# Stepwise mutation of a minibinder against a DUF1905 protein

The target was a DUF1905 domain-containing protein from Actinomycetota.

Target sequence: MDRYTVTAEVWLHPGEAGWHFVTLPSQVADQVRARNEGSGKPFGSVPARIELGGSAWSTSLFPDSKRDTYLVPIKAQVRGREGIEDGDEVTLTIVLR

Starting minibinder: QNKEALESLADIFAFVLVAFLTGDDNYEEMKKKAEKELDKVKDYAERLKEKMKKAIKELGVDKPKEYAEALEELLDAIDDD

A model of the two together, with the target as the first chain:
Amino acid sequence: MDRYTVTAEVWLHPGEAGWHFVTLPSQVADQVRARNEGSGKPFGSVPARIELGGSAWSTSLFPDSKRDTYLVPIKAQVRGREGIEDGDEVTLTIVLR
Amino acid sequence: QNKEALESLADIFAFVLVAFLTGDDNYEEMKKKAEKELDKVKDYAERLKEKMKKAIKELGVDKPKEYAEALEELLDAIDDD
């Protein structure tokens, strides 16, 4: 399966870097990991297209090895367009490329 | 080909940033791995690679915001219509 719908909270790491992320639920992360098995990416990132509200953009899912999941970056342009803030719950569709 | 190089650079930067943000115990080893992988990226100027190596080394000391902004620029360059 290449298409996953996720509802999760947007979070901002407190302090310094300023990035906003959605953390994949473990069941979705397990499916993505199995799907990405054998990719050539040295750090395990997964190219994806993300759909959220009226926005769509290309990015990668980045592994969070400590928590055995993936993070979806929500860039500033999308947050501004969709009115997304830290702590909001969002539904997004992830299409693996 | 240029997009593939940009994706590799973003992967390297995100790997280190995520390790920093999550408090990974192996953070320093992960930084060293990232520097080695950066040397393997094809079709990119050596001057840019040296700037990126410096950015990786300085993350978590003085310039995490500058690092995060560089990653955002890489991810924006990957995003296409």
């Amino acid at each position: 399966m290449d298409r996953y719908t996720v509802t999760a909270e947007v979070w901002l790491h407190p302090g310094e870097a300023g990035w906003h992320f959605v953390t994949l639920p473990s069941q979705v992360a397990d499916q993505v990991r199995a799907r990405n098995e054998g990719s050539g990416k040295p750090f395990g990132s997964v190219p994806a297209r993300i759909e959220l509200g009226g926005s769509a953009w290309s990015t990668s899912l980045f592994p969070d090895s400590k928590r055995d999941t993936y993070l979806v970056p929500i860039k500033a342009q999308v947050r501004g367009r969709e009115g997304i803030e830290d702590g909001d719950e969002v539904t997004l569709t992830i299409v693996l490329r | 080909q240029n997009k593939e190089a940009l994706e590799s650079l973003a992967d390297i930067f995100a790997f280190v940033l995520v390790a920093f943000l999550t408090g990974d115990d192996n953070y320093e080893e992960m930084k060293k791995k990232a520097e080695k992988e950066l040397d393997k990226v094809k079709d990119y100027a050596e001057r840019l690679k040296e700037k990126m190596k410096k950015a990786i080394k300085e993350l978590g000391v003085d310039k995490p915001k500058e690092y995060a902004e560089a990653l955002e620029e890489l991810l924006d360059a990957i995003d296409d219509d």

All structures and outcomes came from computational prediction, and none was confirmed by experiment.

## Round 1: D11T/L21Y

The binder mutations D11T/L21Y ranked far worse than the starting design, which remained the parent. In its first helix, D11 had formed a salt bridge with target K41 and a hydrogen bond with S45, while L21 lay against target H13 and F21. Threonine removed a charge and tyrosine added bulk, but the variant could not be placed reliably, leaving the cause unresolved.

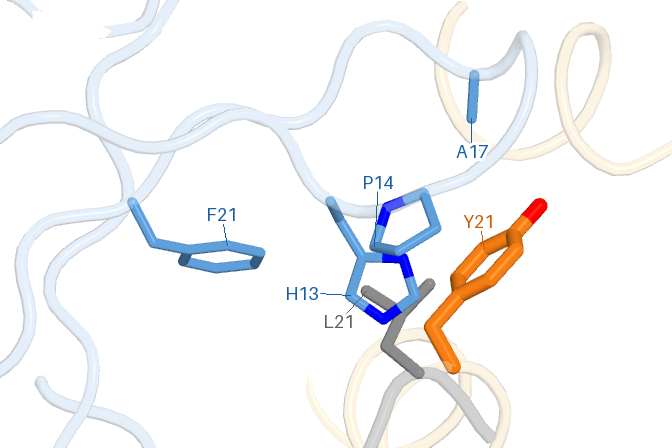
L21Y beside target H13 and F21, with the old side chain gray, the new one orange and target residues blue. Here and below, any dashes link polar atoms that lie close in one sampled model; the text counts only contacts that most of the models share.

## Round 2: A10M/D11E/L71F

Predicted affinity was essentially unchanged by A10M/D11E/L71F, and the parent was kept. M10 reached target F62, which alanine had only grazed, and F71 extended beyond target W19 to F62 and P73. E11 exchanged the salt bridge for hydrogen bonds to the target backbone from F43 to S45. A broader set of contacts thus brought no net benefit.

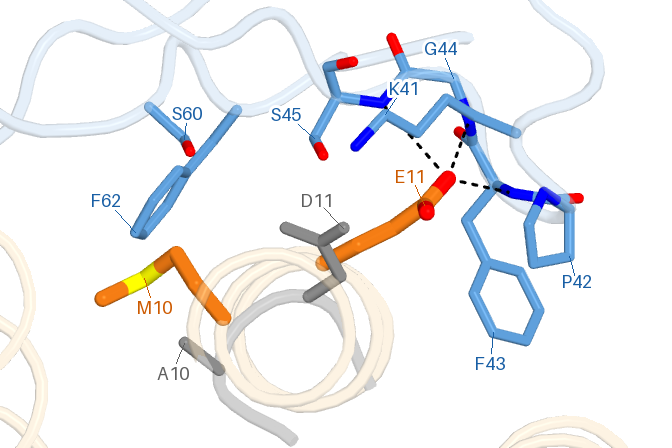
D11E and A10M with target K41 to S45, S60 and F62.

## Round 3: A34F/D80E

A34F/D80E came out behind in the prediction and was discarded. In the parent, A34 had just brushed target F43, and D80 had no consistent partner. The variant had no dependable modelled position, so the contacts offered no explanation.

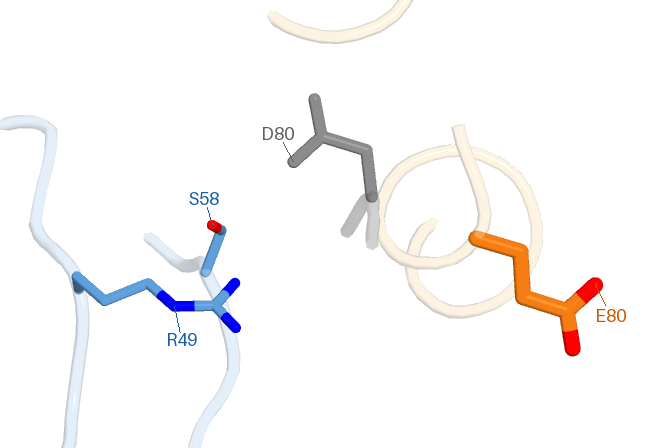
D80E near target R49 and S58.

## Round 4: L21I/M30F/P64S

With L21I/M30F/P64S, predicted affinity rose, and the variant became the parent. I21 kept leucine's contacts with target H13 and F21 and added W11, suggesting that its branching suited this aromatic cluster. S64 settled against target E16 and A17, which proline had only skimmed. Binder position 30 made no stable target contact before or after. No mutation could be credited alone.

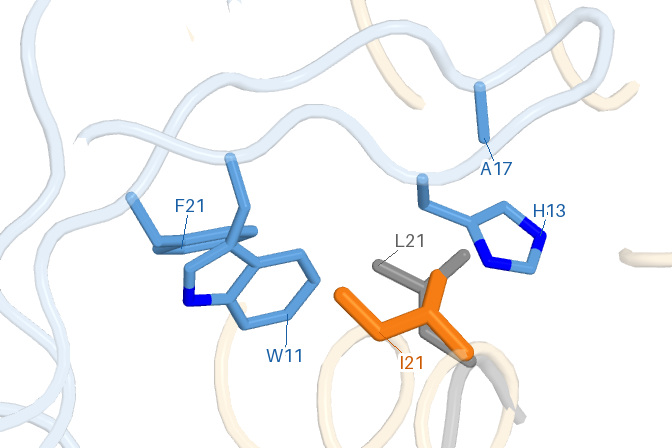
L21I among target W11, H13, A17 and F21.

## Round 5: V18E

V18E ranked worse than the parent and was dropped. Valine had rested on target D64 and L71. Glutamate gained hydrogen bonds to target S65 but brought its negative charge close to D64, and binder T22 lost its backbone hydrogen bond with target K66. Repulsion and lost nonpolar packing probably outweighed the new bonds.

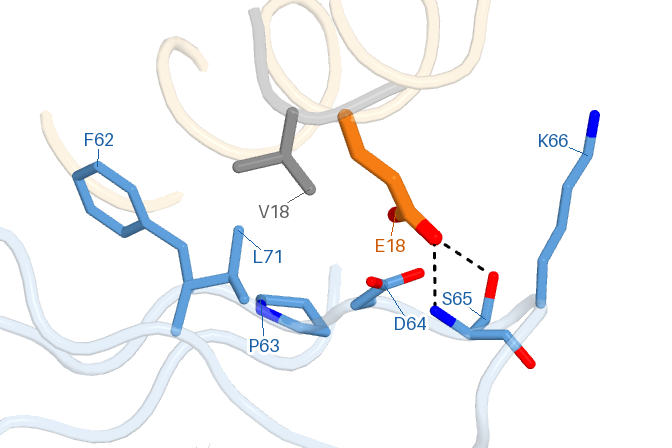
V18E beside target D64, S65, K66 and L71.

## Round 6: F20T/I21T

Predicted affinity fell sharply with F20T/I21T, so the parent stood. F20 had made only glancing contact with target H13, whereas I21 had engaged target W11, H13 and F21. The variant's placement was uncertain, but small, polar threonine plausibly covered those rings poorly; losing the binder's phenylalanine may also have mattered.

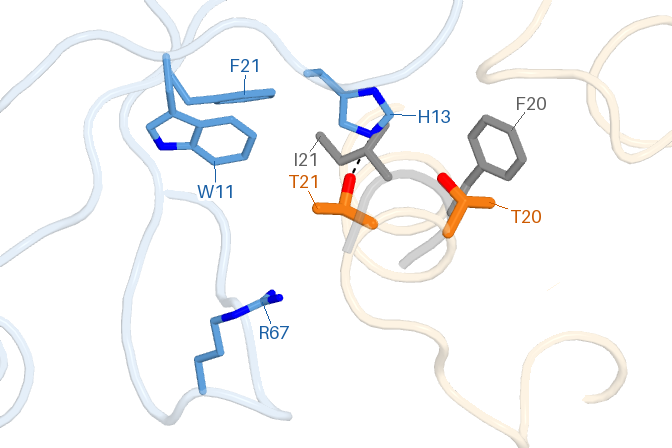
I21T and F20T with target W11, H13, F21 and R67.

## Round 7: I21R/S64A

I21R/S64A came out far behind in the prediction and was rejected. Arginine put a long, charged side chain where isoleucine had met the target's aromatic cluster, and alanine removed the hydroxyl from a residue lying against target E16 and A17. The arginine seemed the likelier cause, although no trustworthy complex emerged to show it.

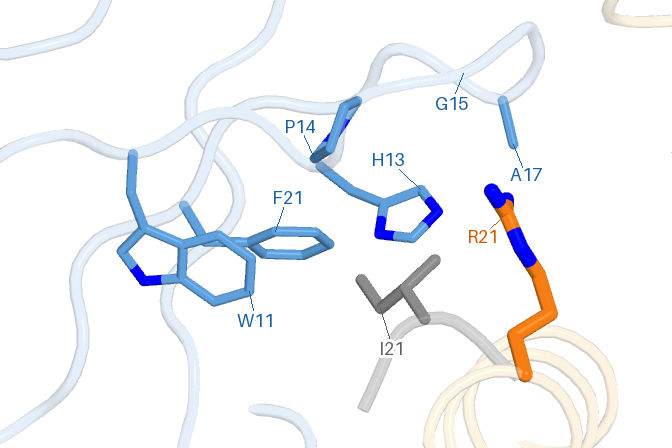
I21R, laid onto the parent's pose, with target W11, H13 and F21.

## Round 8: A14M

The single mutation A14M ranked better and was carried forward. Alanine had touched only target F62, whereas methionine also reached W19, F21 and P73. Binder D11 and F15 gained contacts with target F62, while others lapsed, including the salt bridge from binder D76 to target K75. The flexible, nonpolar side chain apparently filled hydrophobic space that alanine had left empty.

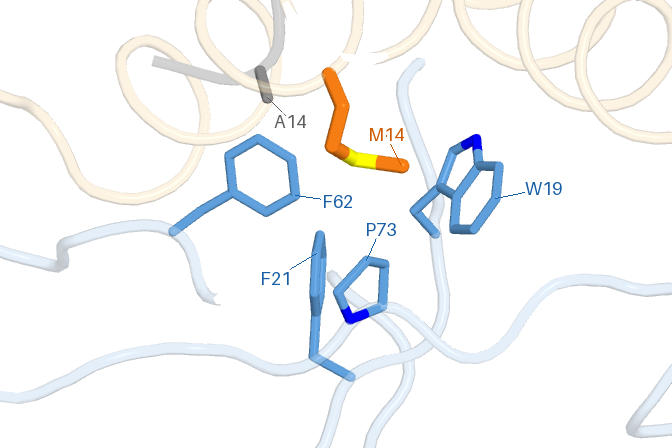
A14M among target W19, F21, F62 and P73.

## Round 9: K33I

K33I left the ranking about the same and was not retained. Lysine had leaned on target P42 and F43 and hydrogen-bonded to the P42 backbone; isoleucine kept only the F43 contact. Binder D11 regained its salt bridge with target K41, so either the changes offset each other or neither mattered much.

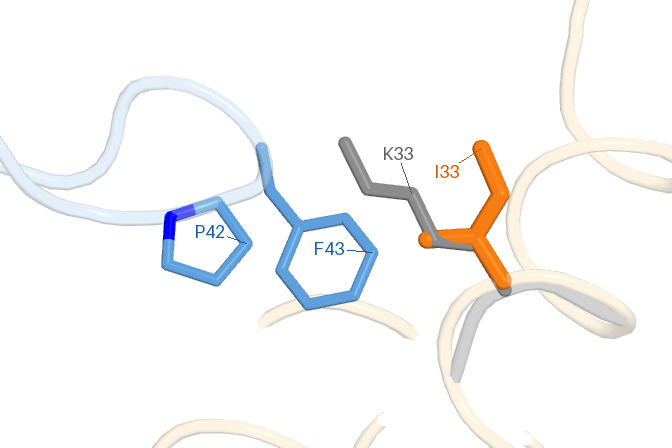
K33I next to target P42 and F43.

## Round 10: D11E/A45S

D11E/A45S came out ahead in the prediction and supplied the next parent. E11 preserved aspartate's contacts with target S45, S60 and F62 and added a salt bridge to K41, while binder position 45 remained without a target partner. Glutamate's longer reach was a plausible explanation, although it was not isolated and had brought no net gain among different mutations in round 2.

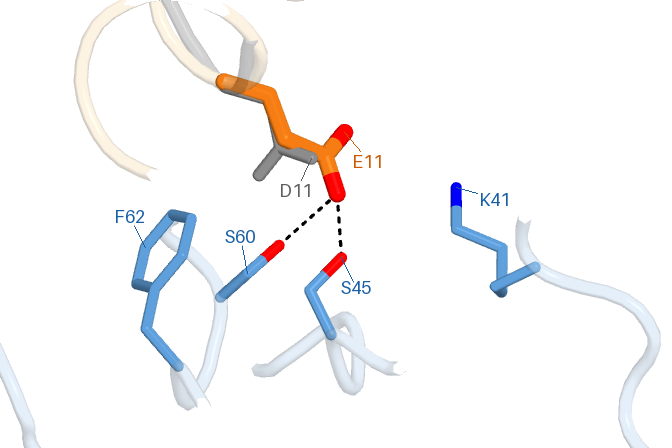
D11E with target K41, S45, S60 and F62.

## Round 11: S64N

Predicted affinity held level with S64N, leaving the parent in place. Asparagine lay against target E16 and A17 just as serine had, suggesting that this loop accepted either small polar residue. A new backbone hydrogen bond between binder D81 and target R49 made no evident difference.

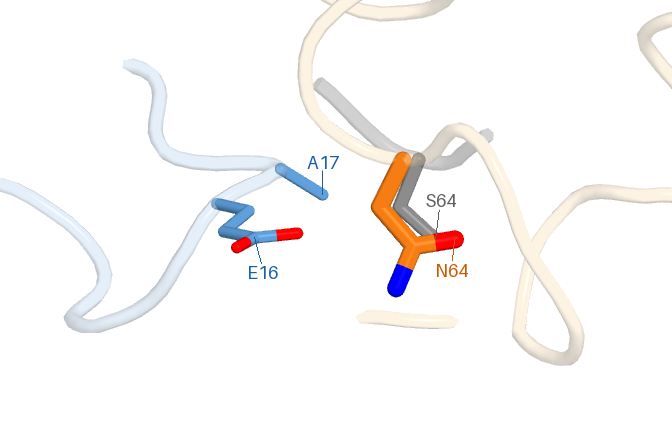
S64N beside target E16 and A17.

## Round 12: E11D/I12E/I21V

E11D/I12E/I21V lowered predicted affinity and was set aside. The shorter D11 lost the salt bridge to target K41, and E12 gave up isoleucine's contact with target F43. V21 still met target H13 and F21, but binder M14 no longer reached that phenylalanine. Any of these losses could have contributed.

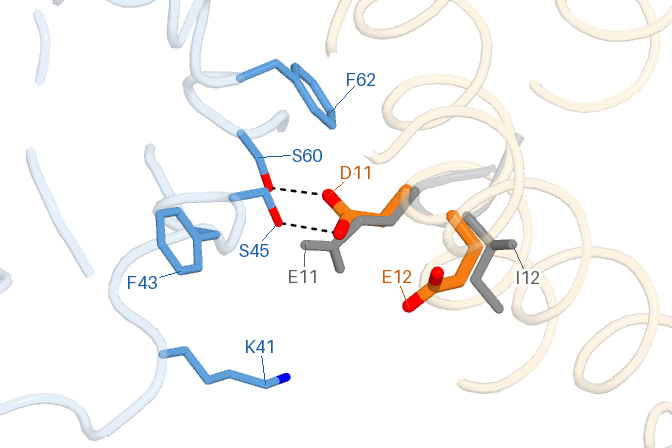
E11D and I12E with target K41, F43, S45, S60 and F62.

## Round 13: F15A/L75V

The F15A/L75V variant ranked better and replaced the parent. Both smaller residues kept their partners, A15 with target F43 and F62, and V75 with target W19 and K75. Binder F30 now met target F43 as binder I12 withdrew from it, and E11 lost its hydrogen bond to target S60. Removing bulk may have let the helices sit more comfortably, though the mutations were not tested separately.

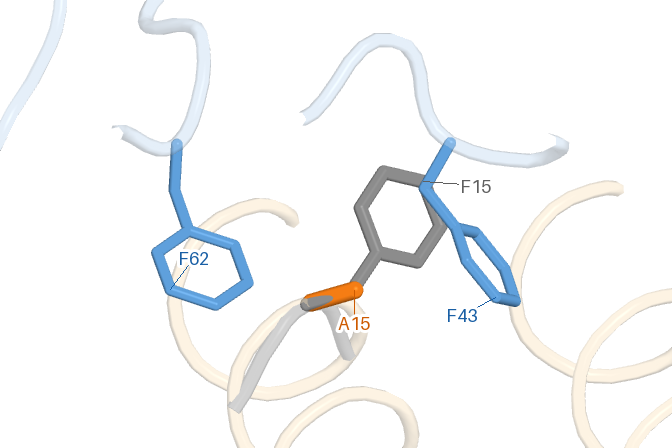
F15A near target F43 and F62.

## Round 14: I12A/E72Q

I12A/E72Q caused a large fall in predicted affinity and was not kept. Q72 stayed against target W19 and A76 but lost glutamate's salt bridge to R79 and hydrogen bond to the A76 backbone. Since A12 touched target F43 more than isoleucine had, the missing charge was the more visible explanation, though alanine might also have loosened the binder's own packing.

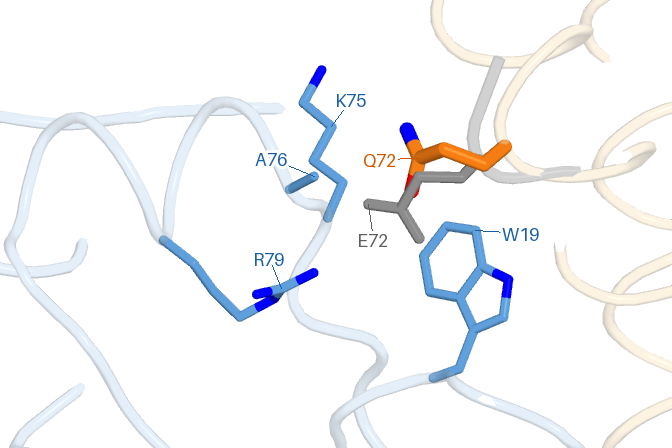
E72Q with target W19, K75, A76 and R79.

## Round 15: F30L/L71D

F30L/L71D ranked far worse, and the parent was retained. L30 still contacted target F43 and D71 still contacted target W19, but binder F20 and K65 parted from target A17 and E16, respectively. Holding a carboxylate against tryptophan in place of leucine probably carried a cost in shedding water, to which the loss of the binder's aromatic ring may have added.

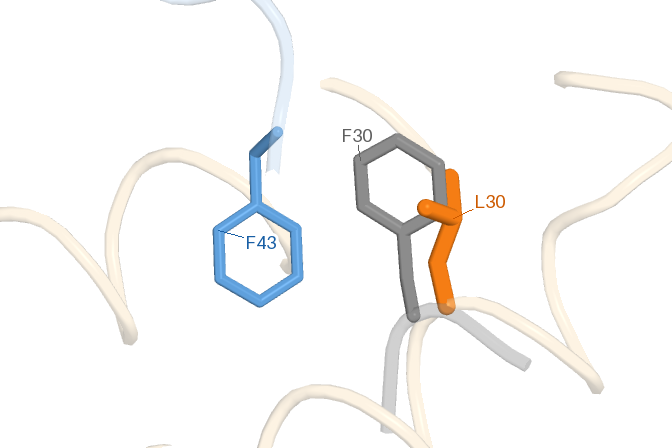
F30L beside target F43.

## Round 16: M52I/K63D/A68G

The prediction put M52I/K63D/A68G far behind, and it was discarded. A68 had nestled against target A17 and made a backbone hydrogen bond with W19; glycine scarcely reached either. D63 brought an acid to the edge of target E16, while binder position 52 stayed off the interface. Glycine's missing methyl group and poor helix propensity offered a likely, unproven cause.

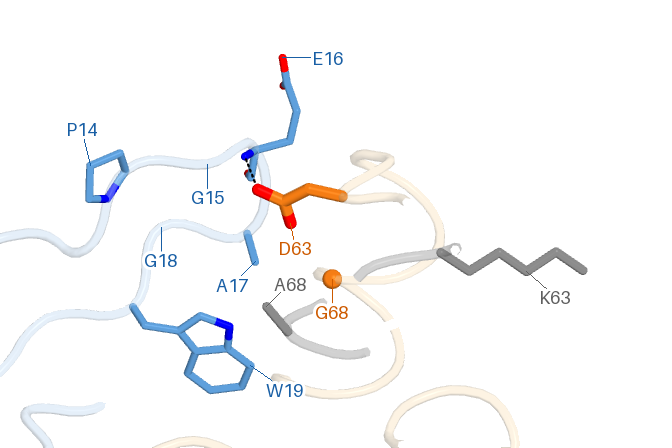
A68G and K63D along the target stretch from P14 to W19.

## Round 17: K33I

Repeated on the newer parent, K33I again ranked about level and was not adopted. Isoleucine maintained contact with target F43 but lost both the packing and the hydrogen bond at P42. With no compensating gain elsewhere this time, those interactions appeared dispensable.

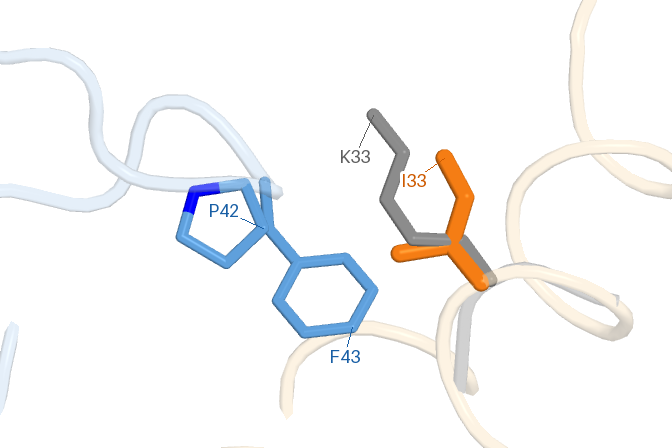
K33I with target P42 and F43.

## Round 18: E11Q/M14F/S64I

Predicted affinity fell with E11Q/M14F/S64I, so the parent stayed. Neutral Q11 kept the hydrogen bond to target S45 but lost the K41 salt bridge. F14 met target W19, F62 and P73 but missed F21, perhaps because a rigid ring adapted less readily than methionine. I64 only grazed target H13, and neighbouring binder K65 lost its hold on target E16. These effects could not be separated.

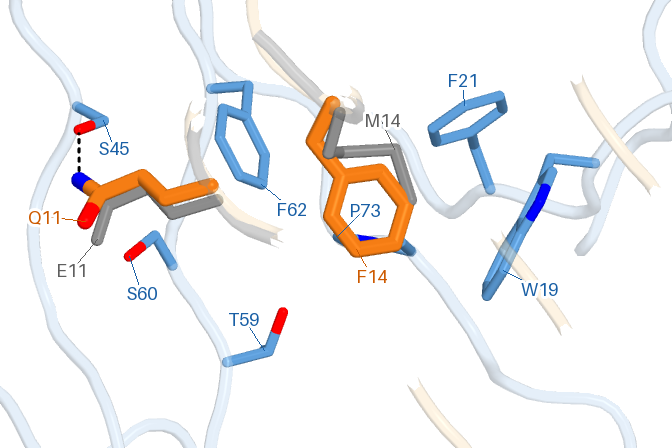
M14F and E11Q with target W19, F21, S45, F62 and P73.

## Round 19: A68W/D80I

A68W/D80I came out far behind in the prediction and was rejected. W68 spread over target A17, G18 and W19 but lost the backbone hydrogen bond to W19. I80 kept contact with target W57 while giving up aspartate's bonds to R49 and the S58 backbone. Binder D81 took over the R49 salt bridge, but E72 lost its own with target R79. Crowding at the loop and weaker polar anchoring were both plausible causes.

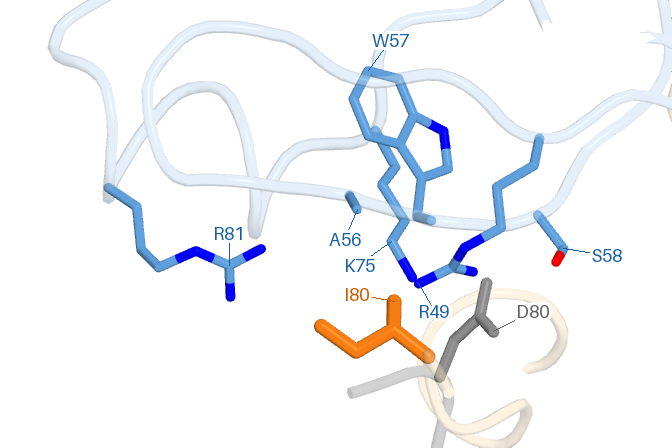
D80I near target R49, W57, S58 and K75.

## The final design and what the predictions favor

The best design was the round 13 variant, which carried D11E/A14M/F15A/L21I/M30F/A45S/P64S/L75V. It ranked far better than the start, and its interface was predicted with confidence.

Final minibinder: QNKEALESLAEIFMAVLVAFITGDDNYEEFKKKAEKELDKVKDYSERLKEKMKKAIKELGVDKSKEYAEALEELVDAIDDD

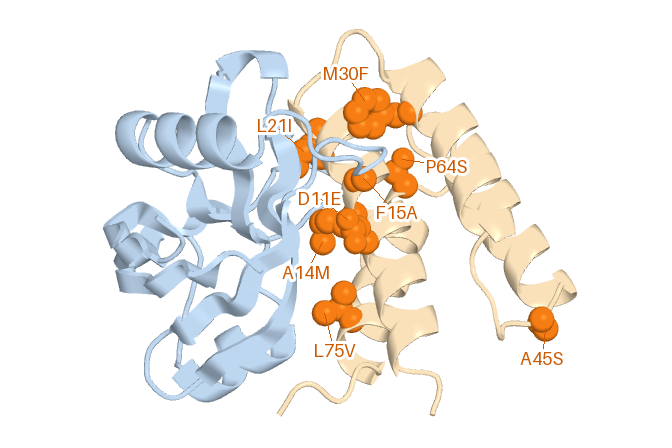
The final complex, with the target pale blue, the binder pale orange and side chains that differ from the start as orange spheres.

The predictions favored a nonpolar centre fitted to the target's aromatic residues. The clearest evidence was for methionine at binder position 14, spanning target W19, F21, F62 and P73, the only gain traced to a single mutation. Combined mutations suggested isoleucine at binder position 21 against target H13 and F21, and a hydrophobic residue at 71 against target W19. Extra bulk was not always useful: binder A15 and V75 together outranked larger residues, with F30 joining the cover over target F43. Alanine appeared to suit position 68, where the binder approached the target loop at A17 and W19.

Around this centre, the predictions favored acids facing the target's basic residues, with binder E11 at K41, E72 at R79 and D80 at R49, although none was tested alone. Binder positions 33 and 64 tolerated some variation. The predictions argued against an acid at binder position 18, near target D64. Less directly, they also disfavored polar or charged residues at 21, aspartate at 71, glycine or tryptophan at 68, and removal of the negative charges at 11, 72 and 80.